Designing a minibinder for a Magnetobacterium DUF1834 protein

Target, a DUF1834-containing protein from Magnetobacterium (possibly one domain of it): MEDILSIERAIIAKLKTIAALKNVGSYSGQFDTVLTLTLPAVLVMYDSATIDNVAGRGVHGIVTVRFTVLVVGKTSYGRETISTDVRSSLDAVRNALNGLQINGKNKILTWEGEKLEMISKAGEFWYAQSYKFIDSLSEGLKQ

Starting binder, 63 residues: SRREREARRYRRELRSLRAEYRDARRRYDRSDDEDNTLARRVIMYYFAIRRARNALREFLASS

Modelled complex:
Amino acid sequence: MEDILSIERAIIAKLKTIAALKNVGSYSGQFDTVLTLTLPAVLVMYDSATIDNVAGRGVHGIVTVRFTVLVVGKTSYGRETISTDVRSSLDAVRNALNGLQINGKNKILTWEGEKLEMISKAGEFWYAQSYKFIDSLSEGLKQ
Amino acid sequence: SRREREARRYRRELRSLRAEYRDARRRYDRSDDEDNTLARRVIMYYFAIRRARNALREFLASS
């Protein structure tokens, strides 16, 4: 299984190529940083790793690793302008990450969807985009 | 058991995070929150709960 931090760093590095984003970083361990974000911002969060098809002792299986990418933007005082700006950021992130080849191998980040998680009273939008990365459990697996 | 003790640790953390979330939500509901400070606290506890639930699920599935 690939190192989770290595995957996260690759995602962040790719997102930093998106010039319109004011802030790109890891969500984990940055509670105070989230409170002072400059928008539009994107935060990468390790979500989960699940093992499928484990069949007993000495098992080979499939690990699905999921990341949540939080896309945070502001609404402006015009409804259509607000939606266009946030949508443009969402599209840019998805275009950058969907199909991203991790570490130059056949391990590919795949978009699974997005969800609006919150609209604040002051017009701040929090979207969560879900991405998966499939890896295999085999001999030589890093612990 | 040791496994039951570990599960209780996950559940206790979840209860604590849910209490924090409810407090953050109450403060947010009572405020205009013009700078989004309280909204950001609410969403952060929401994701902390999500991560804690995922961790418990992974722990229980590891049996």

The site centres on target strands bearing nonpolar Met45, Leu70, Met118 and Trp126 and acidic Asp47, Glu117 and Glu124, beside helical Phe31, Val34 and Leu35. The binder's second helix lies across this surface, while its first helix and connecting loop meet target Lys121.

All structures and binding effects here are computed, not measured. Each variant is made from, and compared with, the best design so far, called the template. Mutations are always in the binder.

1. Is predicted binding increased, decreased or unchanged by D33M? Result: Essentially unchanged. In the binder's loop, Asp33 only grazes target Ala122, whereas methionine rests against target Lys121. Binder Asp32 and Glu34 gain salt bridges to that lysine, but binder Tyr28 lets go of it, so gains and losses may cancel. The template stays.

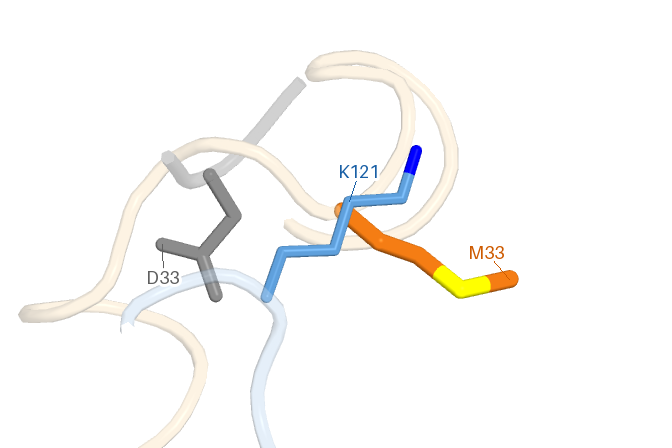
D33M near target Lys121, with the old binder laid onto the new pose (old side chain gray, new orange, target residues blue). Only one of the repeated predictions is pictured each time, with dashes for its possible hydrogen bonds; a bond that most other predictions lack is treated as absent in the text.

2. Would the D32E, R40Y, M44V variant be a stronger or a weaker candidate for binding? Result: Far weaker, by prediction. In the template's second helix, Arg40 pairs with target Glu124 and hydrogen-bonds to the target backbone at Val34 and Leu35, while Met44 covers target Phe31 and Val34. Binder Asp32 makes little contact. The variant cannot be placed reliably, so its contacts are unknown, and it is dropped.

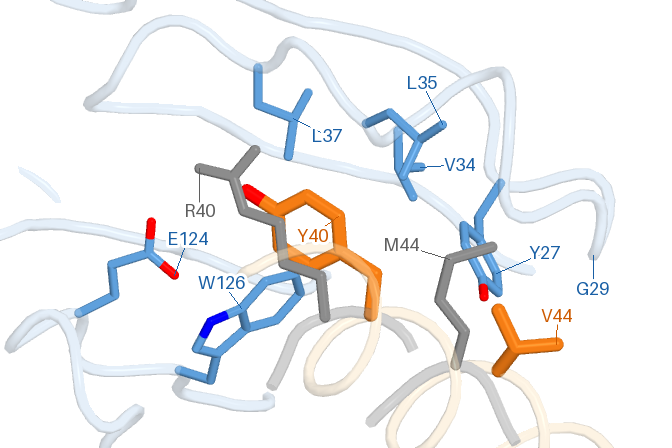
R40Y and M44V with target Val34, Leu35, Glu124 and Trp126.

3. Do M44F and R51A render the binder less effective? Result: No; it is predicted to be about equally effective. Binder Phe44 spreads over target Tyr27, Gly29, Gln30 and Phe31, while Ala51 gives up the arginine's packing against target Tyr27 and Met45. The ring may compensate, or both changes may be harmless. Neither is kept.

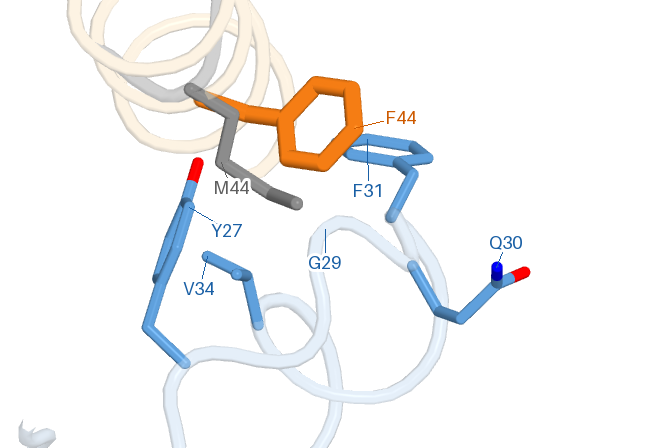
M44F with target Tyr27, Gly29, Gln30 and Phe31.

4. Is predicted binding increased, decreased or unchanged by S31G with R51Y? Result: Decreased. With glycine in the loop, binder positions 29 and 31 lose their backbone hydrogen bonds to target Lys121. Binder Tyr51 still meets target Met45 but exchanges target Tyr27 for Tyr46. A looser loop is a plausible cause, though the tyrosine may contribute. The template stays.

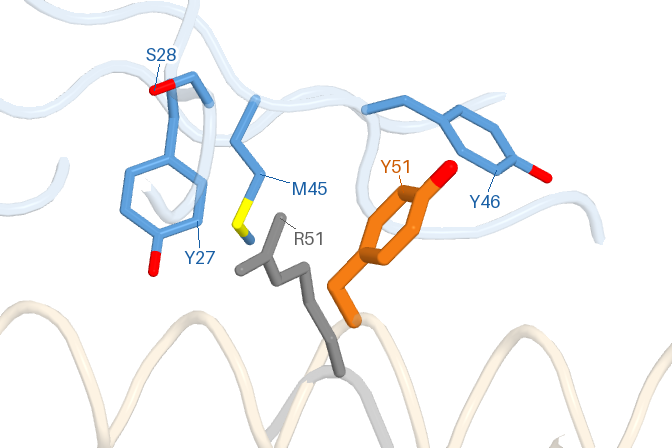
R51Y with target Tyr27, Met45 and Tyr46.

5. Would R41E with F47E make a stronger or a weaker candidate? Result: Much weaker, the prediction suggests. Binder Arg41 is peripheral, but Phe47 sits mid-helix against target Tyr27, Met45, Leu70 and Glu117. No dependable complex emerges, perhaps because glutamate would bury a charge among nonpolar groups and beside another acid. Both mutations are discarded.

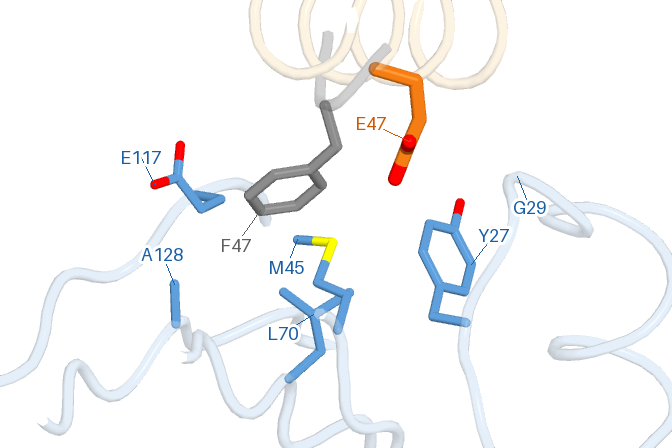
F47E with target Tyr27, Met45, Leu70 and Glu117.

6. Do F47L and E58H make the binder less effective? Result: No; modelled binding is about the same. Binder Leu47 keeps only target Leu70 among the ring's partners, and His58 loses the glutamate's hydrogen bond to the backbone of target Ala49. Position 47 seems to tolerate a smaller side chain that remains nonpolar. The template stays.

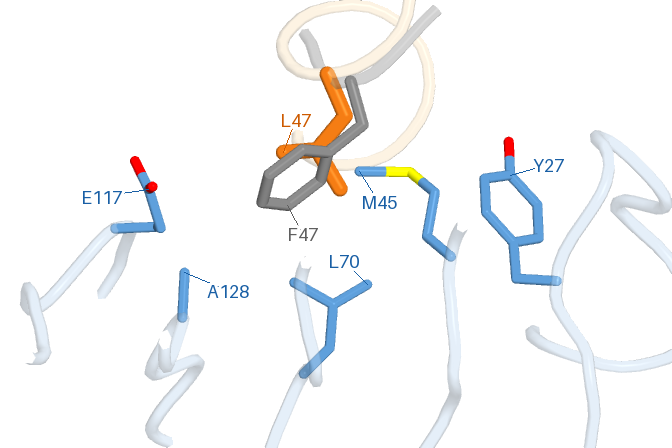
F47L with target Met45, Leu70 and Glu117.

7. Do D32E, R40Y and F47H increase predicted binding, decrease it or leave it unchanged? Result: They decrease it sharply. Binder Tyr40 lies against target Tyr27, Leu35, Leu43 and Trp126 but lacks arginine's salt bridge and backbone bonds. Binder His47 puts a more polar ring on target Met45 and Leu70, while binder Glu32 stays marginal. Either helix mutation could be costly, and none of the three is kept.

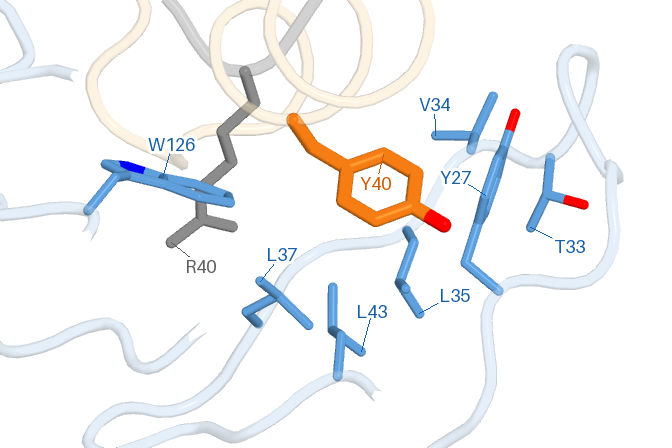
R40Y with target Tyr27, Leu35, Leu43 and Trp126.

8. Would the E58L variant be a stronger or a weaker candidate? Result: Stronger, as modelled. Late in the second helix, glutamate's hydrogen bond to the backbone of target Ala49 gives way to leucine packing against target Ala49 and Ile51. Covering this nonpolar patch apparently outweighs both that bond and binder Tyr46's lost contact with target Glu117. E58L enters the template.

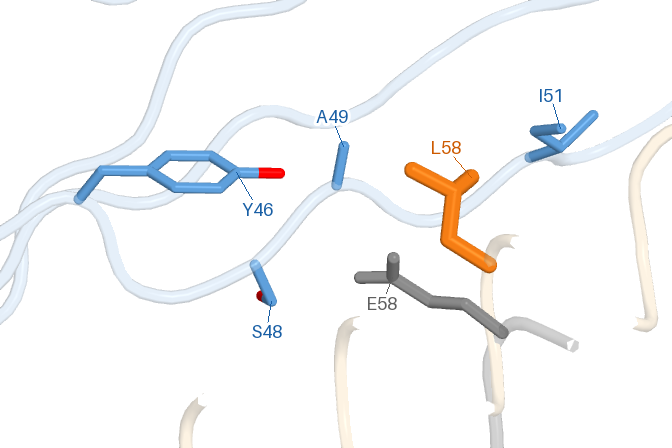
E58L with target Ala49 and Ile51.

9. Do R40T and N54S render the binder less effective? Result: Yes, far less effective in the prediction. Binder Thr40 contacts target Tyr27 in place of Val34, Leu35 and Glu124. Binder Ser54 loses asparagine's hydrogen bonds to the side chain and backbone of target Asp47. Both replacements look too short to reach the old partners, and both are dropped.

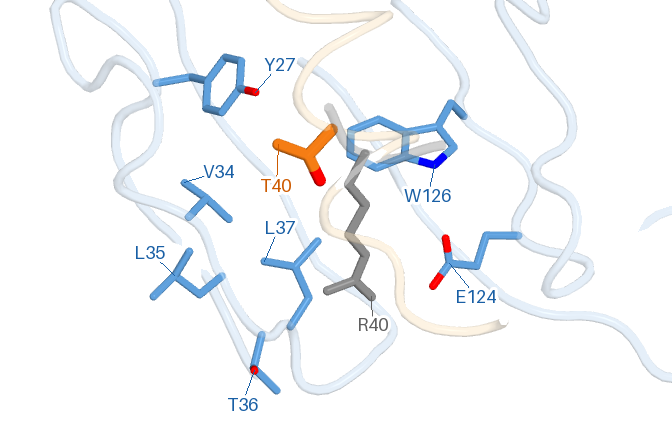
R40T with target Tyr27, Val34, Leu35 and Glu124.

10. Is predicted binding increased, decreased or unchanged by R40Q, R50D and R51E? Result: Greatly decreased. The template's Arg40 forms a salt bridge with target Glu124, and its Arg50 does so with target Asp47 and Glu117. Removing three arginines and adding two acids probably makes the helix repel this surface, although the variant's position is too uncertain to show contacts. The template stays.

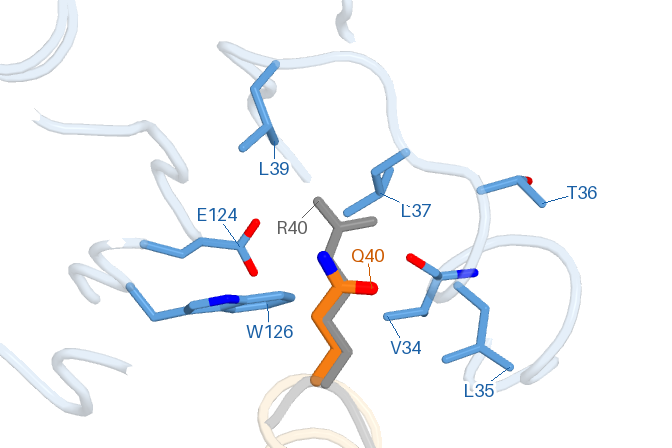
R40Q, with the variant laid onto the earlier design's pose, near target Val34, Leu35 and Glu124.

11. Would T37I with S62W give a stronger or a weaker candidate? Result: Stronger, by computation. At opposite ends of the second helix, small polar residues that scarcely reach the target become larger and hydrophobic. Binder Ile37 leans on target Leu35, and binder Trp62 covers target Ile51 and Leu137. Added burial at either end could explain the gain. Both join the template.

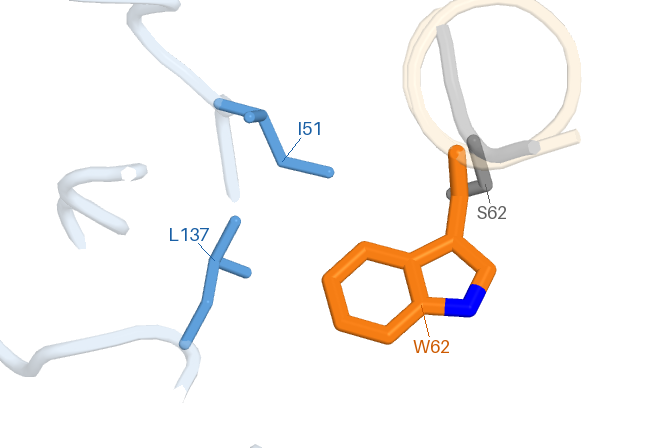
S62W with target Ile51 and Leu137.

12. Do R30L, R50E and L58D make the binder less effective? Result: Yes; expected binding is much weaker. Binder Glu50 loses the salt bridges to target Asp47 and Glu117 and the hydrogen bond to target Thr68. Binder Asp58 gives up the packing on target Ala49 and Ile51. Position 30 has no lasting contact either way, so the new acids are the likelier causes. The variant is discarded.

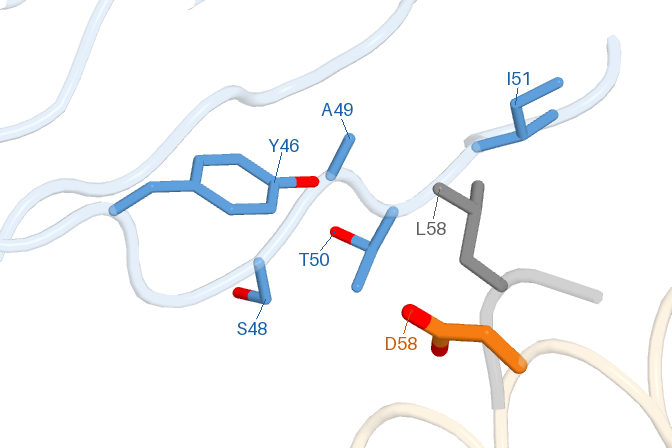
L58D with target Ser48, Ala49 and Ile51.

13. Is predicted binding increased, decreased or unchanged by M44L, Y45S and A48D? Result: Increased. Where the template's Met44 rests only on target Phe31, leucine also meets target Tyr27, Val34 and Trp126. Binder Asp48 hydrogen-bonds to target Tyr27, which alanine does not reach, while position 45 stays off the interface. Fuller packing and the new bond may both help, but neither is tested alone. All three mutations are carried forward.

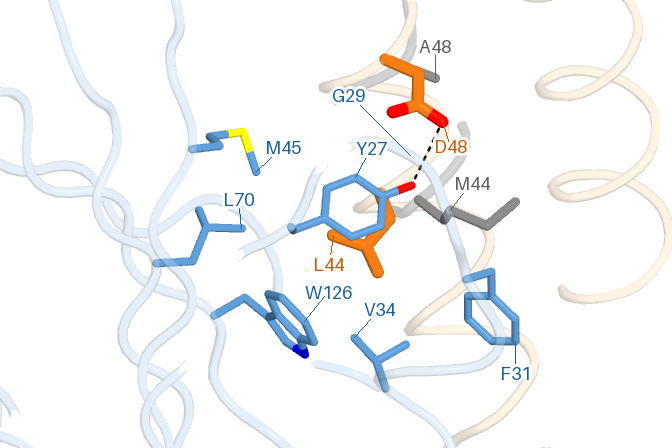
M44L and A48D with target Tyr27, Phe31, Val34 and Trp126.

14. Would the R51E variant be a stronger or a weaker candidate? Result: Far weaker, as predicted here. Binder Arg51 stretches along target Ser28, Met45, Tyr46 and Asp47, whereas glutamate hardly makes contact. Since alanine is tolerated in variant 3, lost packing may matter less than a negative charge near target Asp47 and the binder's own Asp48. Arginine stays.

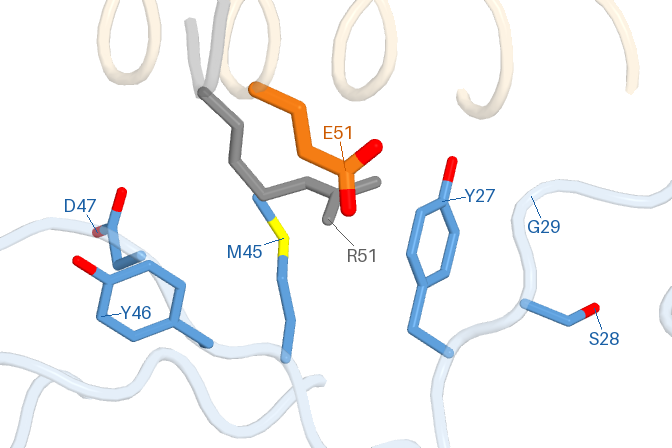
R51E with target Ser28, Met45, Tyr46 and Asp47.

15. Does D29E render the binder less effective? Result: No; it is computed to be about as effective. This first-helix position keeps its backbone hydrogen bond to target Lys121, a contact that should depend little on side-chain length. The template retains aspartate.

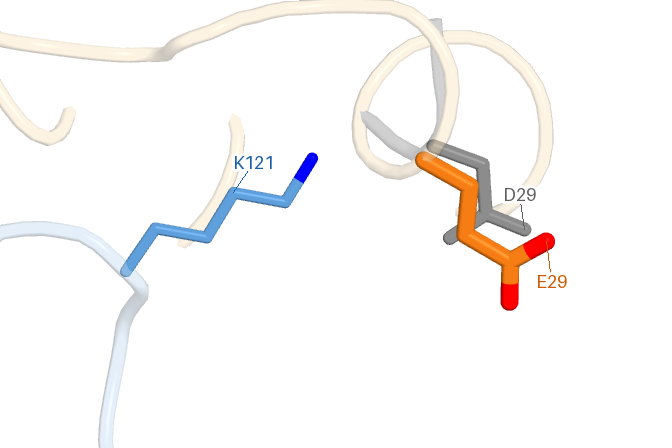
D29E with target Lys121.

16. Is predicted binding increased, decreased or unchanged by D32S with L44I? Result: Decreased. Binder Ile44 holds target Phe31 and Val34 but misses Tyr27 and Trp126, while binder position 32 merely brushes target Lys121 before and after. Isoleucine branches nearer the backbone and may fit this aromatic cluster less well than leucine. Neither mutation is kept.

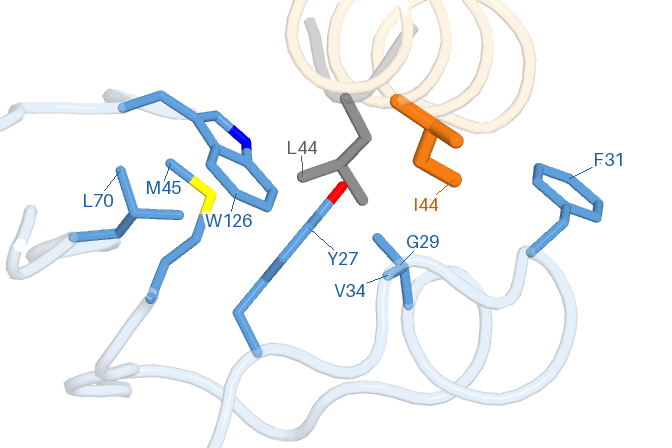
L44I with target Tyr27, Phe31, Val34 and Trp126.

17. Would R40Y alone make a stronger or a weaker candidate? Result: Much weaker, according to the prediction. Tyrosine keeps contact with target Phe31 and Trp126 and hydrogen-bonds to target Glu124, but the salt bridge and the bond to the backbone of target Val34 disappear. Packing and a neutral hydrogen bond apparently cannot replace arginine's charged tip, which fits every other substitution here. Arginine stays.

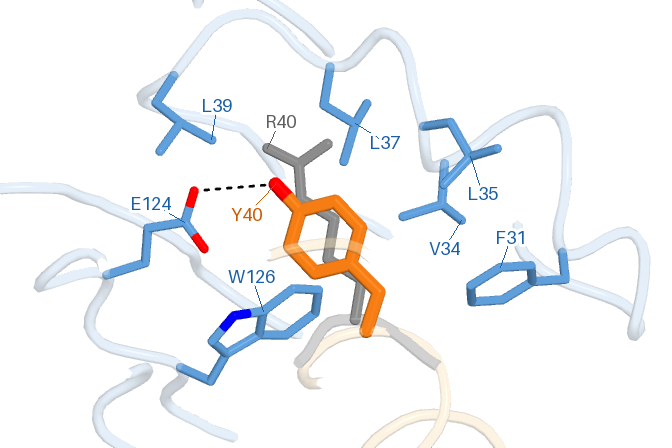
R40Y with target Phe31, Leu35, Glu124 and Trp126.

The best design is variant 13, which carries T37I, M44L, Y45S, A48D, E58L and S62W. It is predicted to bind far better than the start, with a confidently modelled interface.

Final binder: SRREREARRYRRELRSLRAEYRDARRRYDRSDDEDNILARRVILSYFDIRRARNALRLFLAWS

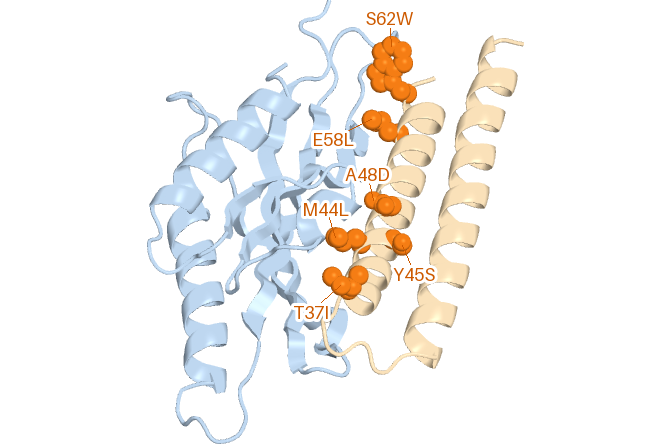
The final complex, with the target pale blue, the binder pale orange and side chains that differ from the start as orange spheres.

The predictions favor a helix that meets the target's acids with arginine: binder Arg40 at target Glu124, and binder Arg50 and Arg51 near target Asp47, where binder Asn54 adds hydrogen bonds. Single mutations support the choices at 40 and 51, while 50 and 54 are only changed in combinations.

They also favor nonpolar side chains along that face: leucine at 44 among the target's aromatics, phenylalanine or leucine at 47 over target Leu70, and leucine at 58 by target Ile51. Binder Ile37, Trp62 and Asp48 extend the contact, though their separate contributions are unknown, and the backbone bonds to target Lys121 seem worth preserving. The changes to avoid, by these predictions, are replacing binder Arg40, placing an acid at 51 and probably at 47 or 50, and, more tentatively, using valine or isoleucine at 44.